# Designing a minibinder against a four helix bundle protein

The target is the four helix bundle protein from Chryseobacterium sp. PMSZPI.

Target sequence, possibly a single domain: MYKFYFEKLDVWNNARVLVKEIYLVTSTFPDHELFGITNQIRRASTSITANIAEGMSRQTEKEKSRFINISFSSCVEVINFLIISNDLGFLSNKNYEQLRVKAEGITYQLNSLNKSLNKNQRGQDN

Starting binder, the first reference: MKTELDIIEEALEELAREKEKAAREAKRKYAEEGEDSLLEEYMRLIGEFVAAFRTYLEFKKKRYQ

In silico complex, binder last:
């Protein structure tokens, strides 16, 4: 079975696991948050994987980097919503800490990928 | 019948939605144009959205406890 290049990336697979865990944890949030913070954190988390996939399918390193930056921004959104969920009492301290560590790890991997893309970009035009 | 609390809740929600729309437009521009200043603007607008959305959620929590 054919696999796209992004499916082979550790950062994409780690983000995929984070998405699954966010969906599982937020299924315990109050029903009245279904269209509130539950919707927003789930949207932000799936944006991480979507933008890695789209970026790594682009042809130039510059285009790839744009989508990796968008993915990084989505991961920052997730961290913000994890903090808010914990502050408001929807998310236990234990689950917050576990999800926060995973999200931070993904930001480190996205930064590393971006540095690699910028080096290749400078290798050049001619 | 709308109460004063209903009116405030709706206003907070609408503000958060306006900020979300602004952040999504900034994302679209950055994806298309790629300028570093557009990425900075996008990140700033995400921050504004998250702040507005937090205010809305805090209001709802107090209201429905």

All structures and binding changes here are computed by a model that judges predicted interfaces; none is measured.

## Round 1: What does p.Ala31Gln + p.Leu39Gln do to the binder?

Binder Ala31, in helix 1, rests against target Phe67 and hydrogen-bonds through its backbone to target Arg66. Binder Leu39, in helix 2, contacts target Asn69.

The variant ranks far worse than the reference, and no reliable bound arrangement emerges. Glutamine may be too large at 31 or too polar at 39.

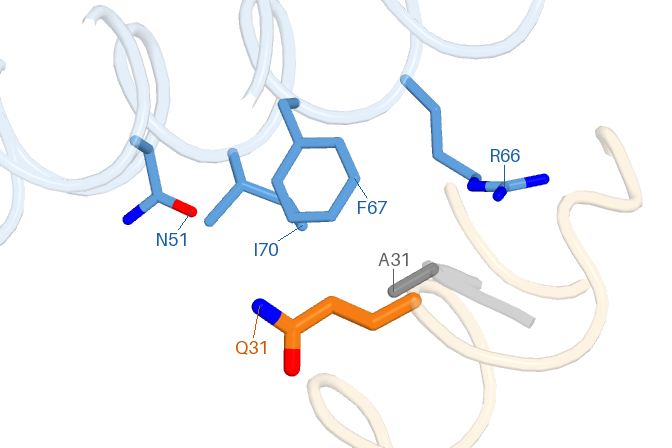
Binder p.Ala31Gln near target Arg66, Phe67 and Ile70, with the old side chain gray, the new one orange and target residues blue. The close-ups each come from a single predicted structure, whose polar contacts are dashed; the text follows the consensus of the predictions, so the two can differ.

## Round 2: How does p.Glu32Asp + p.Lys61Glu fare?

Binder Glu32 makes a backbone hydrogen bond to target Arg66. Binder Lys61 lies against target Leu88 and hydrogen-bonds to its backbone.

The pair is computed to be unfavorable. Binder Asp32 only grazes target Arg66, and binder Glu61 has no lasting contact. Unlike lysine, glutamate cannot donate a side-chain hydrogen bond to a backbone carbonyl, which may contribute.

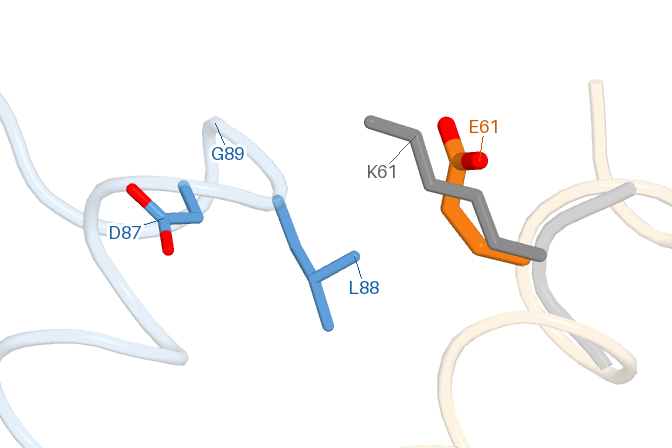
Binder p.Lys61Glu beside target Asp87, Leu88 and Gly89.

## Round 3: What follows from p.Glu20Ser + p.Leu57Gln?

Binder Glu20 hydrogen-bonds to target Gln40, while binder Leu57 nestles against target Ile37 and Leu88.

This design ranks much worse and cannot be placed confidently on the target. A polar amide probably suits those hydrophobic neighbors poorly, though the serine may also matter.

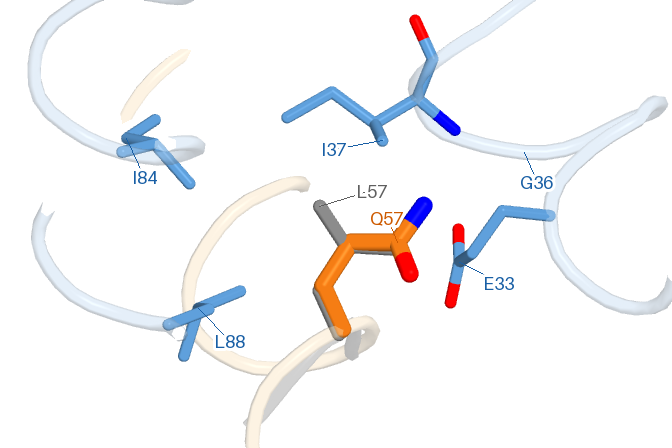
Binder p.Leu57Gln, overlaid on the earlier design's pose, near target Ile37, Ile84 and Leu88.

## Round 4: Where does p.Glu20Asp + p.Arg24Phe rank?

Binder Glu20 bonds to target Gln40, and binder Arg24 sits near another positive charge, target Arg43.

It ranks worse. Binder Asp20 forms a salt bridge with target Arg43, binder Phe24 finds no steady partner, and binder Ile46 gains contact with target Ser73. The charges look better matched, so the contacts do not readily explain the decline.

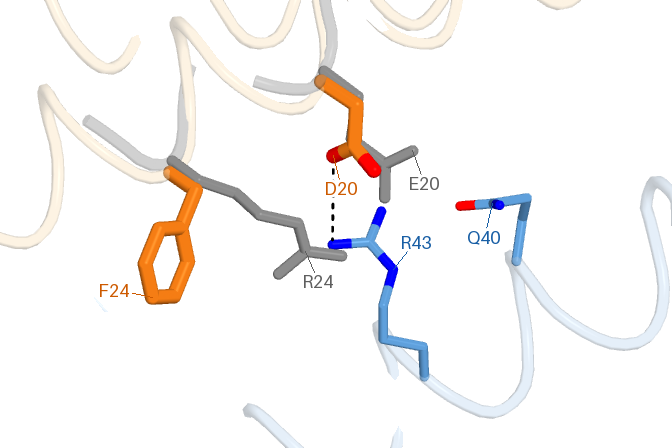
Binder p.Glu20Asp + p.Arg24Phe with target Gln40 and Arg43.

## Round 5: What happens with p.Leu39Thr + p.Glu58Trp?

Binder Leu39 leans on target Asn69, while binder Glu58 just brushes target Leu88.

The mutations are computed to be strongly unfavorable, leaving the complex uncertain. Both variants with a polar residue at 39 fare badly, suggesting that leucine's packing matters, but each carries a second mutation.

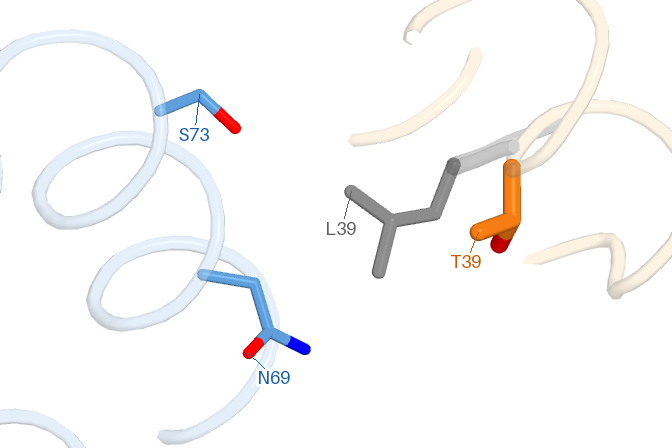
Binder p.Leu39Thr, superimposed on the earlier design's pose, near target Asn69 and Ser73.

## Round 6: What comes of p.Met43Gln + p.Val50Ile?

Along helix 2, binder Met43 contacts target Ser73, and binder Val50 meets target Asn80 and Phe81.

The variant ranks better and becomes the reference, carrying both mutations forward. Binder Gln43 hydrogen-bonds to target Ser73, and binder Ile50 keeps valine's contacts while reaching target Glu77. An amide suits a serine hydroxyl, and isoleucine's extra carbon may fill spare room; either could account for the gain.

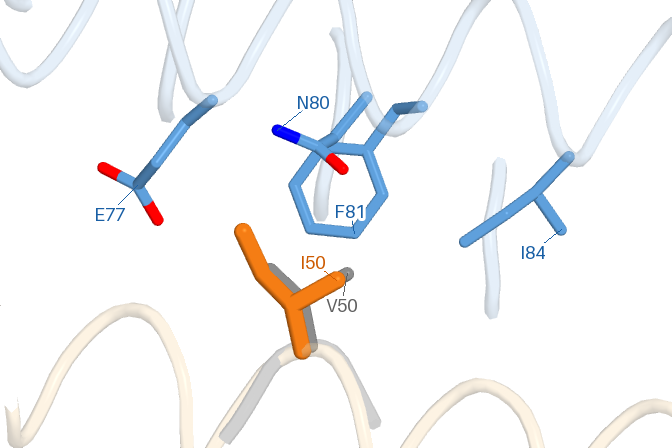
Binder p.Val50Ile among target Glu77, Asn80, Phe81 and Ile84.

## Round 7: How does p.Glu20Leu + p.Lys62Ala compare?

Binder Glu20 has its hydrogen bond to target Gln40, whereas binder Lys62 makes no consistent target contact.

This pair ranks far worse than the new reference, with no dependable placement on the target. Leucine cannot keep that hydrogen bond, but the contacts do not establish why the drop is so large.

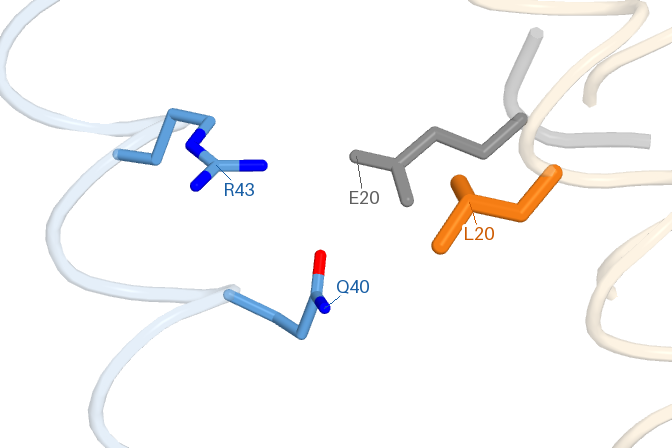
Binder p.Glu20Leu near target Gln40 and Arg43.

## Round 8: What is the effect of p.Gly34Gln + p.Lys60Asn?

Gly34, in the binder's loop, lightly touches target Arg66. Binder Lys60 forms a salt bridge with target Glu33.

The effect is computed to be highly unfavorable. Binder Gln34 settles against target Lys62 and Arg66, but binder Asn60 loses the salt bridge and binder Glu32 loses its backbone bond to target Arg66. The loop may need glycine's flexibility, and the missing charge pair may add to the cost.

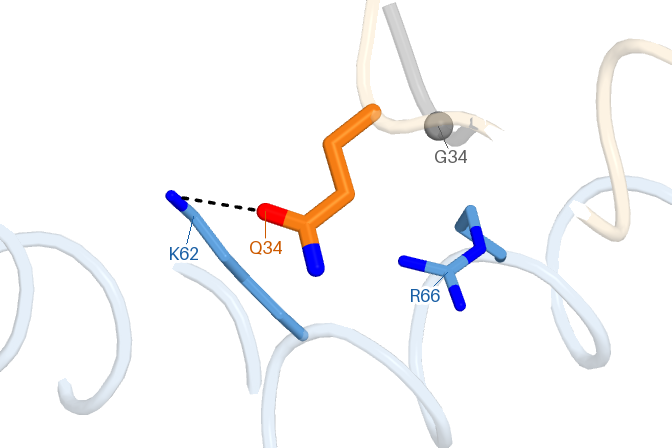
Binder p.Gly34Gln beside target Lys62 and Arg66.

## Round 9: How does p.Ala31Val + p.Phe53Tyr turn out?

Binder Ala31 engages target Arg66 and Phe67. Binder Phe53 sits among target Gly36, Ile37, Gln40 and Phe81.

The design ranks worse. Binder Val31 keeps alanine's contacts. Binder Tyr53 hydrogen-bonds to the backbone of target Gly36 but leaves target Ile37 and Phe81, while binder Glu20 switches from target Gln40 to Arg43. Accommodating the hydroxyl may draw the ring away from its hydrophobic partners.

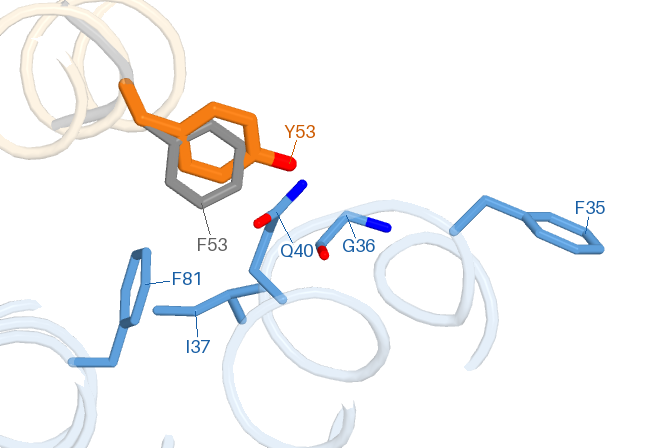
Binder p.Phe53Tyr among target Gly36, Ile37, Gln40 and Phe81.

## Round 10: What about p.Ala31Trp + p.Ile50Asn?

Binder Ala31 adjoins target Arg66 and Phe67, and binder Ile50 spans target Glu77, Asn80 and Phe81.

The variant ranks far worse, and its bound position is unresolved. Tryptophan may crowd the end of helix 1, while asparagine likely makes a poor partner for target Phe81.

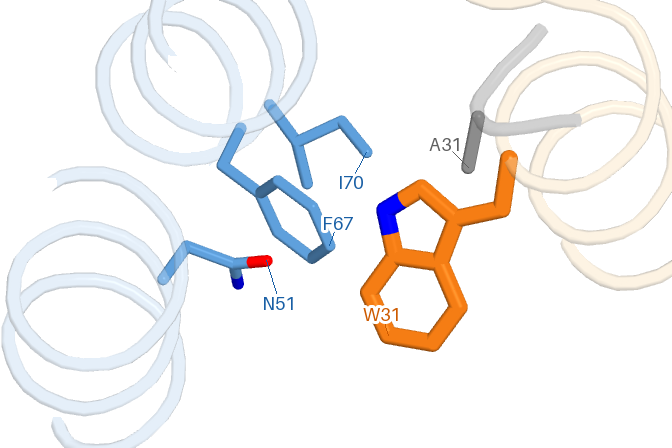
Binder p.Ala31Trp near target Asn51, Phe67 and Ile70.

## Round 11: What does p.Glu20Leu + p.Ala23Lys do?

Binder Glu20 hydrogen-bonds to target Gln40, and binder Ala23 has no regular partner on the target.

The combination is computed to be favorable, and both mutations enter the reference. Binder Lys23 lies against target Glu77 in a salt bridge, while binder Leu20 skims target Phe35 and Gln40. Binder Glu13, Ala16 and Arg17 now gather around target Phe35. Since p.Glu20Leu also appears in round 7, the new charge pair is the likelier source of the gain, though it is not tested alone.

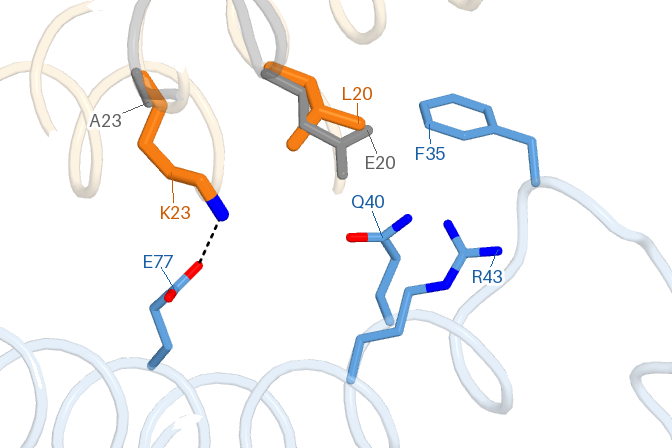
Binder p.Glu20Leu + p.Ala23Lys with target Phe35, Gln40, Arg43 and Glu77.

## Round 12: Where does p.Glu40Ala + p.Gln43Lys land?

Binder Glu40 has no stable target contact, and binder Gln43 hydrogen-bonds to target Ser73.

It ranks about level, so the reference stays. Binder Ala40 remains unengaged, binder Lys43 hardly reaches target Ser73, and binder Ile46 loses contact with that serine. The hydrogen bond at 43 therefore seems dispensable.

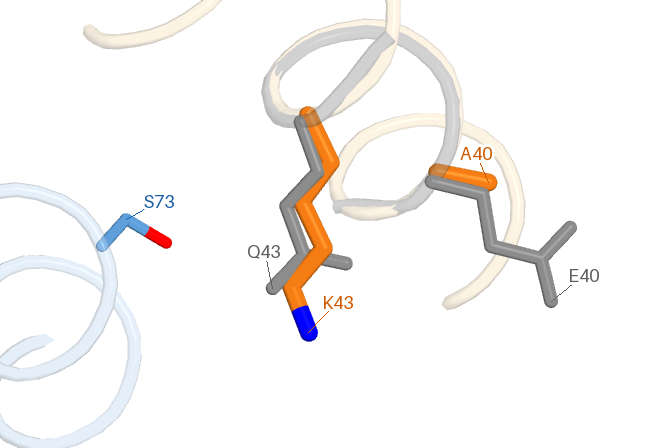
Binder p.Glu40Ala + p.Gln43Lys with target Ser73.

## Round 13: How does p.Arg17Met + p.Tyr56Leu fare?

Binder Arg17 and Tyr56, on different helices, both press against target Phe35.

The pair is computed to be unfavorable. Neither replacement holds a target contact, and binder Glu13, Ala16 and Phe53 also let go of target Phe35. The residues around this ring appear to depend on one another.

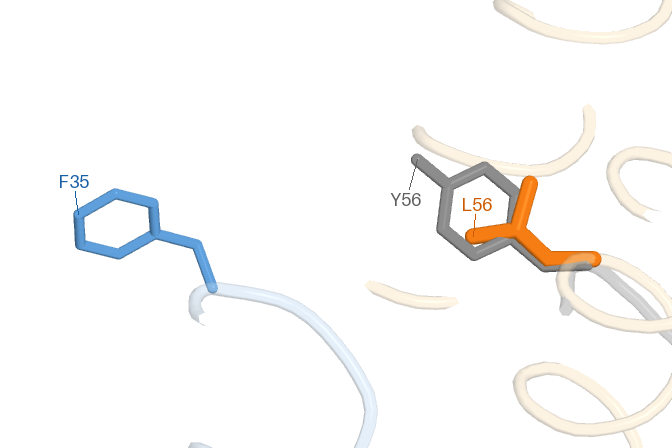
Binder p.Tyr56Leu beside target Phe35.

## Round 14: What results from p.Arg24Lys + p.Arg54Leu?

Binder Arg24 lies near target Arg43. Binder Arg54 rests on target Ile84 and forms a salt bridge with target Asp87.

The result ranks worse. Binder Lys24 still faces a like charge, and binder Leu54 retains only target Ile84. Binder Ile50 also loses target Phe81, and binder Lys61 stops packing against target Leu88. Removing the positive charge near target Asp87 is a plausible cause.

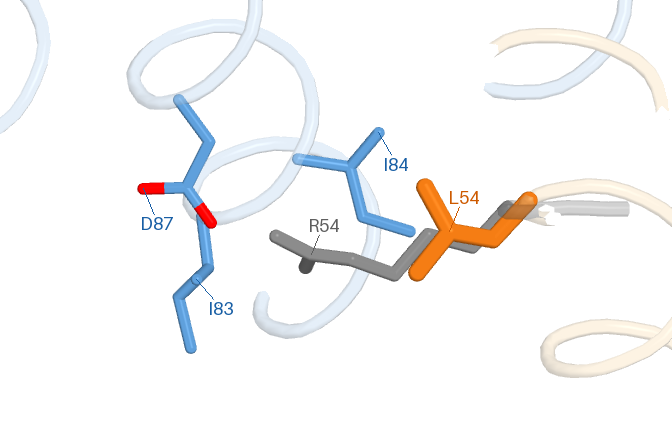
Binder p.Arg54Leu near target Ile83, Ile84 and Asp87.

## Round 15: What happens with p.Arg24Ile + p.Gln43Asn?

Binder Arg24 neighbors target Arg43, and binder Gln43 bonds to target Ser73.

The change is computed to be roughly neutral and is not kept. Binder Ile24 has no persistent contact, while binder Asn43 preserves the hydrogen bond. Binder Phe49 gains packing against target Phe35, as does binder Arg54 against target Asp87. The like-charge pairing at 24 apparently costs little.

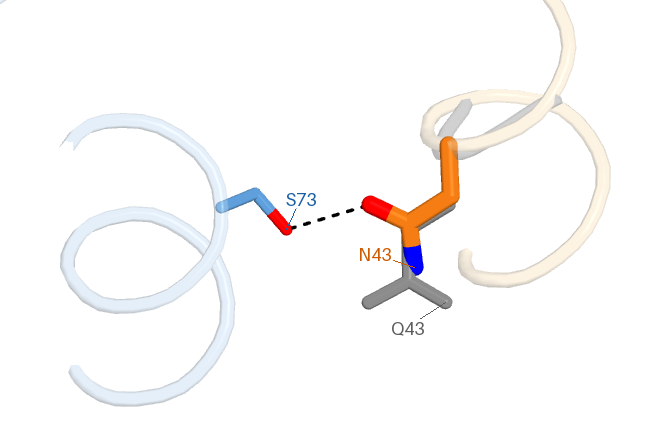
Binder p.Gln43Asn beside target Ser73.

## Round 16: How does p.Gly34Asp + p.Arg54Val compare?

Binder Gly34 grazes target Arg66, and binder Arg54 engages target Ile84 and Asp87.

Against the reference, it ranks worse. Binder Asp34 contacts target Arg66, whose hydrogen bond moves from the backbone of binder Glu32 to that of binder Tyr30. Binder Val54 keeps only target Ile84, and binder Ile50 loses target Glu77. Either the altered loop or the lost positive charge could be responsible.

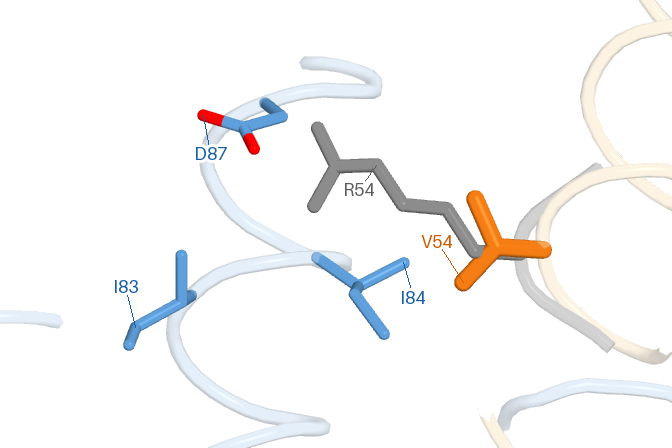
Binder p.Arg54Val near target Ile83, Ile84 and Asp87.

## Round 17: What comes of p.Arg17Lys + p.Arg54Lys?

Binder Arg17 lies along target Phe35, while binder Arg54 touches target Ile84 and pairs with target Asp87.

The ranking is essentially unchanged, and the reference stands. Binder Lys17 keeps target Phe35, and binder Lys54 keeps target Ile84 without the salt bridge. Set beside leucine and valine, this suggests that a long, positive side chain at 54 matters more than the bridge itself.

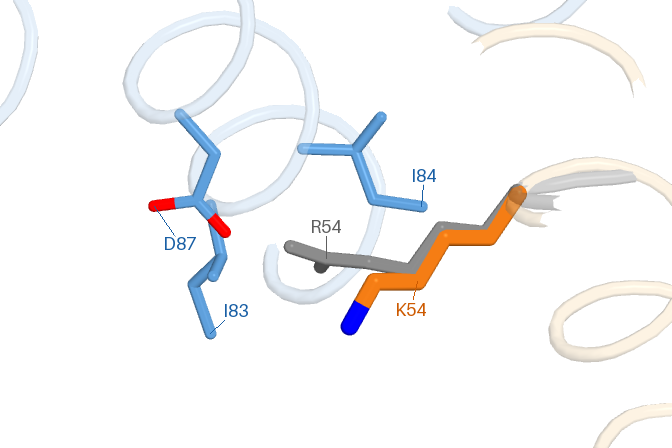
Binder p.Arg54Lys near target Ile83, Ile84 and Asp87.

## Round 18: What is the effect of p.Ala31Pro + p.Ile50Val?

Binder Ala31 meets target Arg66 and Phe67, and binder Ile50 covers target Glu77, Asn80 and Phe81.

These mutations are computed to be unfavorable. Binder Pro31 keeps alanine's contacts and adds target Ile70, and binder Lys27 gains a hydrogen bond to target Ser47. However, binder Val50 loses target Glu77, and binder Glu13, Ala16 and Arg17 release target Phe35. Proline may disturb helix 1, or valine may be too short.

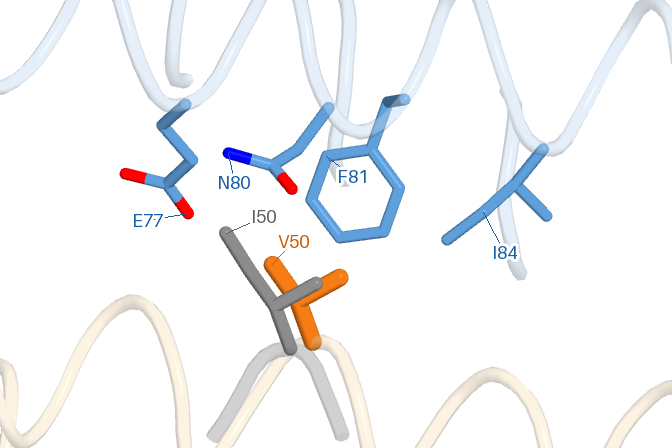
Binder p.Ile50Val among target Glu77, Asn80, Phe81 and Ile84.

## Which design ranks best overall?

The reference from round 11, carrying p.Glu20Leu + p.Ala23Lys + p.Met43Gln + p.Val50Ile, ranks far better than the start and has a confidently predicted interface.

Final sequence: MKTELDIIEEALEELAREKLKAKREAKRKYAEEGEDSLLEEYQRLIGEFIAAFRTYLEFKKKRYQ

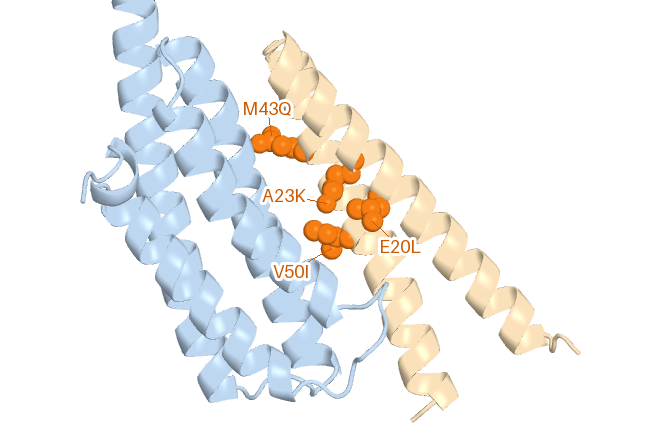
The whole final complex, with the target pale blue, the binder pale orange and side chains that differ from the start as orange spheres.

## What does this target want from a binder?

Because mutations come in pairs, preferences at single positions are inferences. The predictions favor a hydrophobic stripe on binder helix 2, with Ile50, Phe53 and Leu57 covering target Phe81, Ile37 and Leu88. They also favor enclosing target Phe35 with binder Tyr56 and a long side chain, arginine or lysine, at 17.

Around that core, they favor positive residues at binder 23, 54 and possibly 60, facing target Glu77, Asp87 and Glu33 respectively, and a hydrogen-bond donor at 61 for the backbone of target Leu88. Near the loop, they favor keeping the binder's small Ala31, flexible Gly34 and hydrophobic Leu39. Binder Lys27, Tyr30 and Tyr42 cover target Ile70 but remain untested, while binder positions 24 and 43 tolerate some variety.

The predictions argue against polar groups in the hydrophobic stripe, larger residues at 31 or 34, and uncharged aliphatic residues at 54.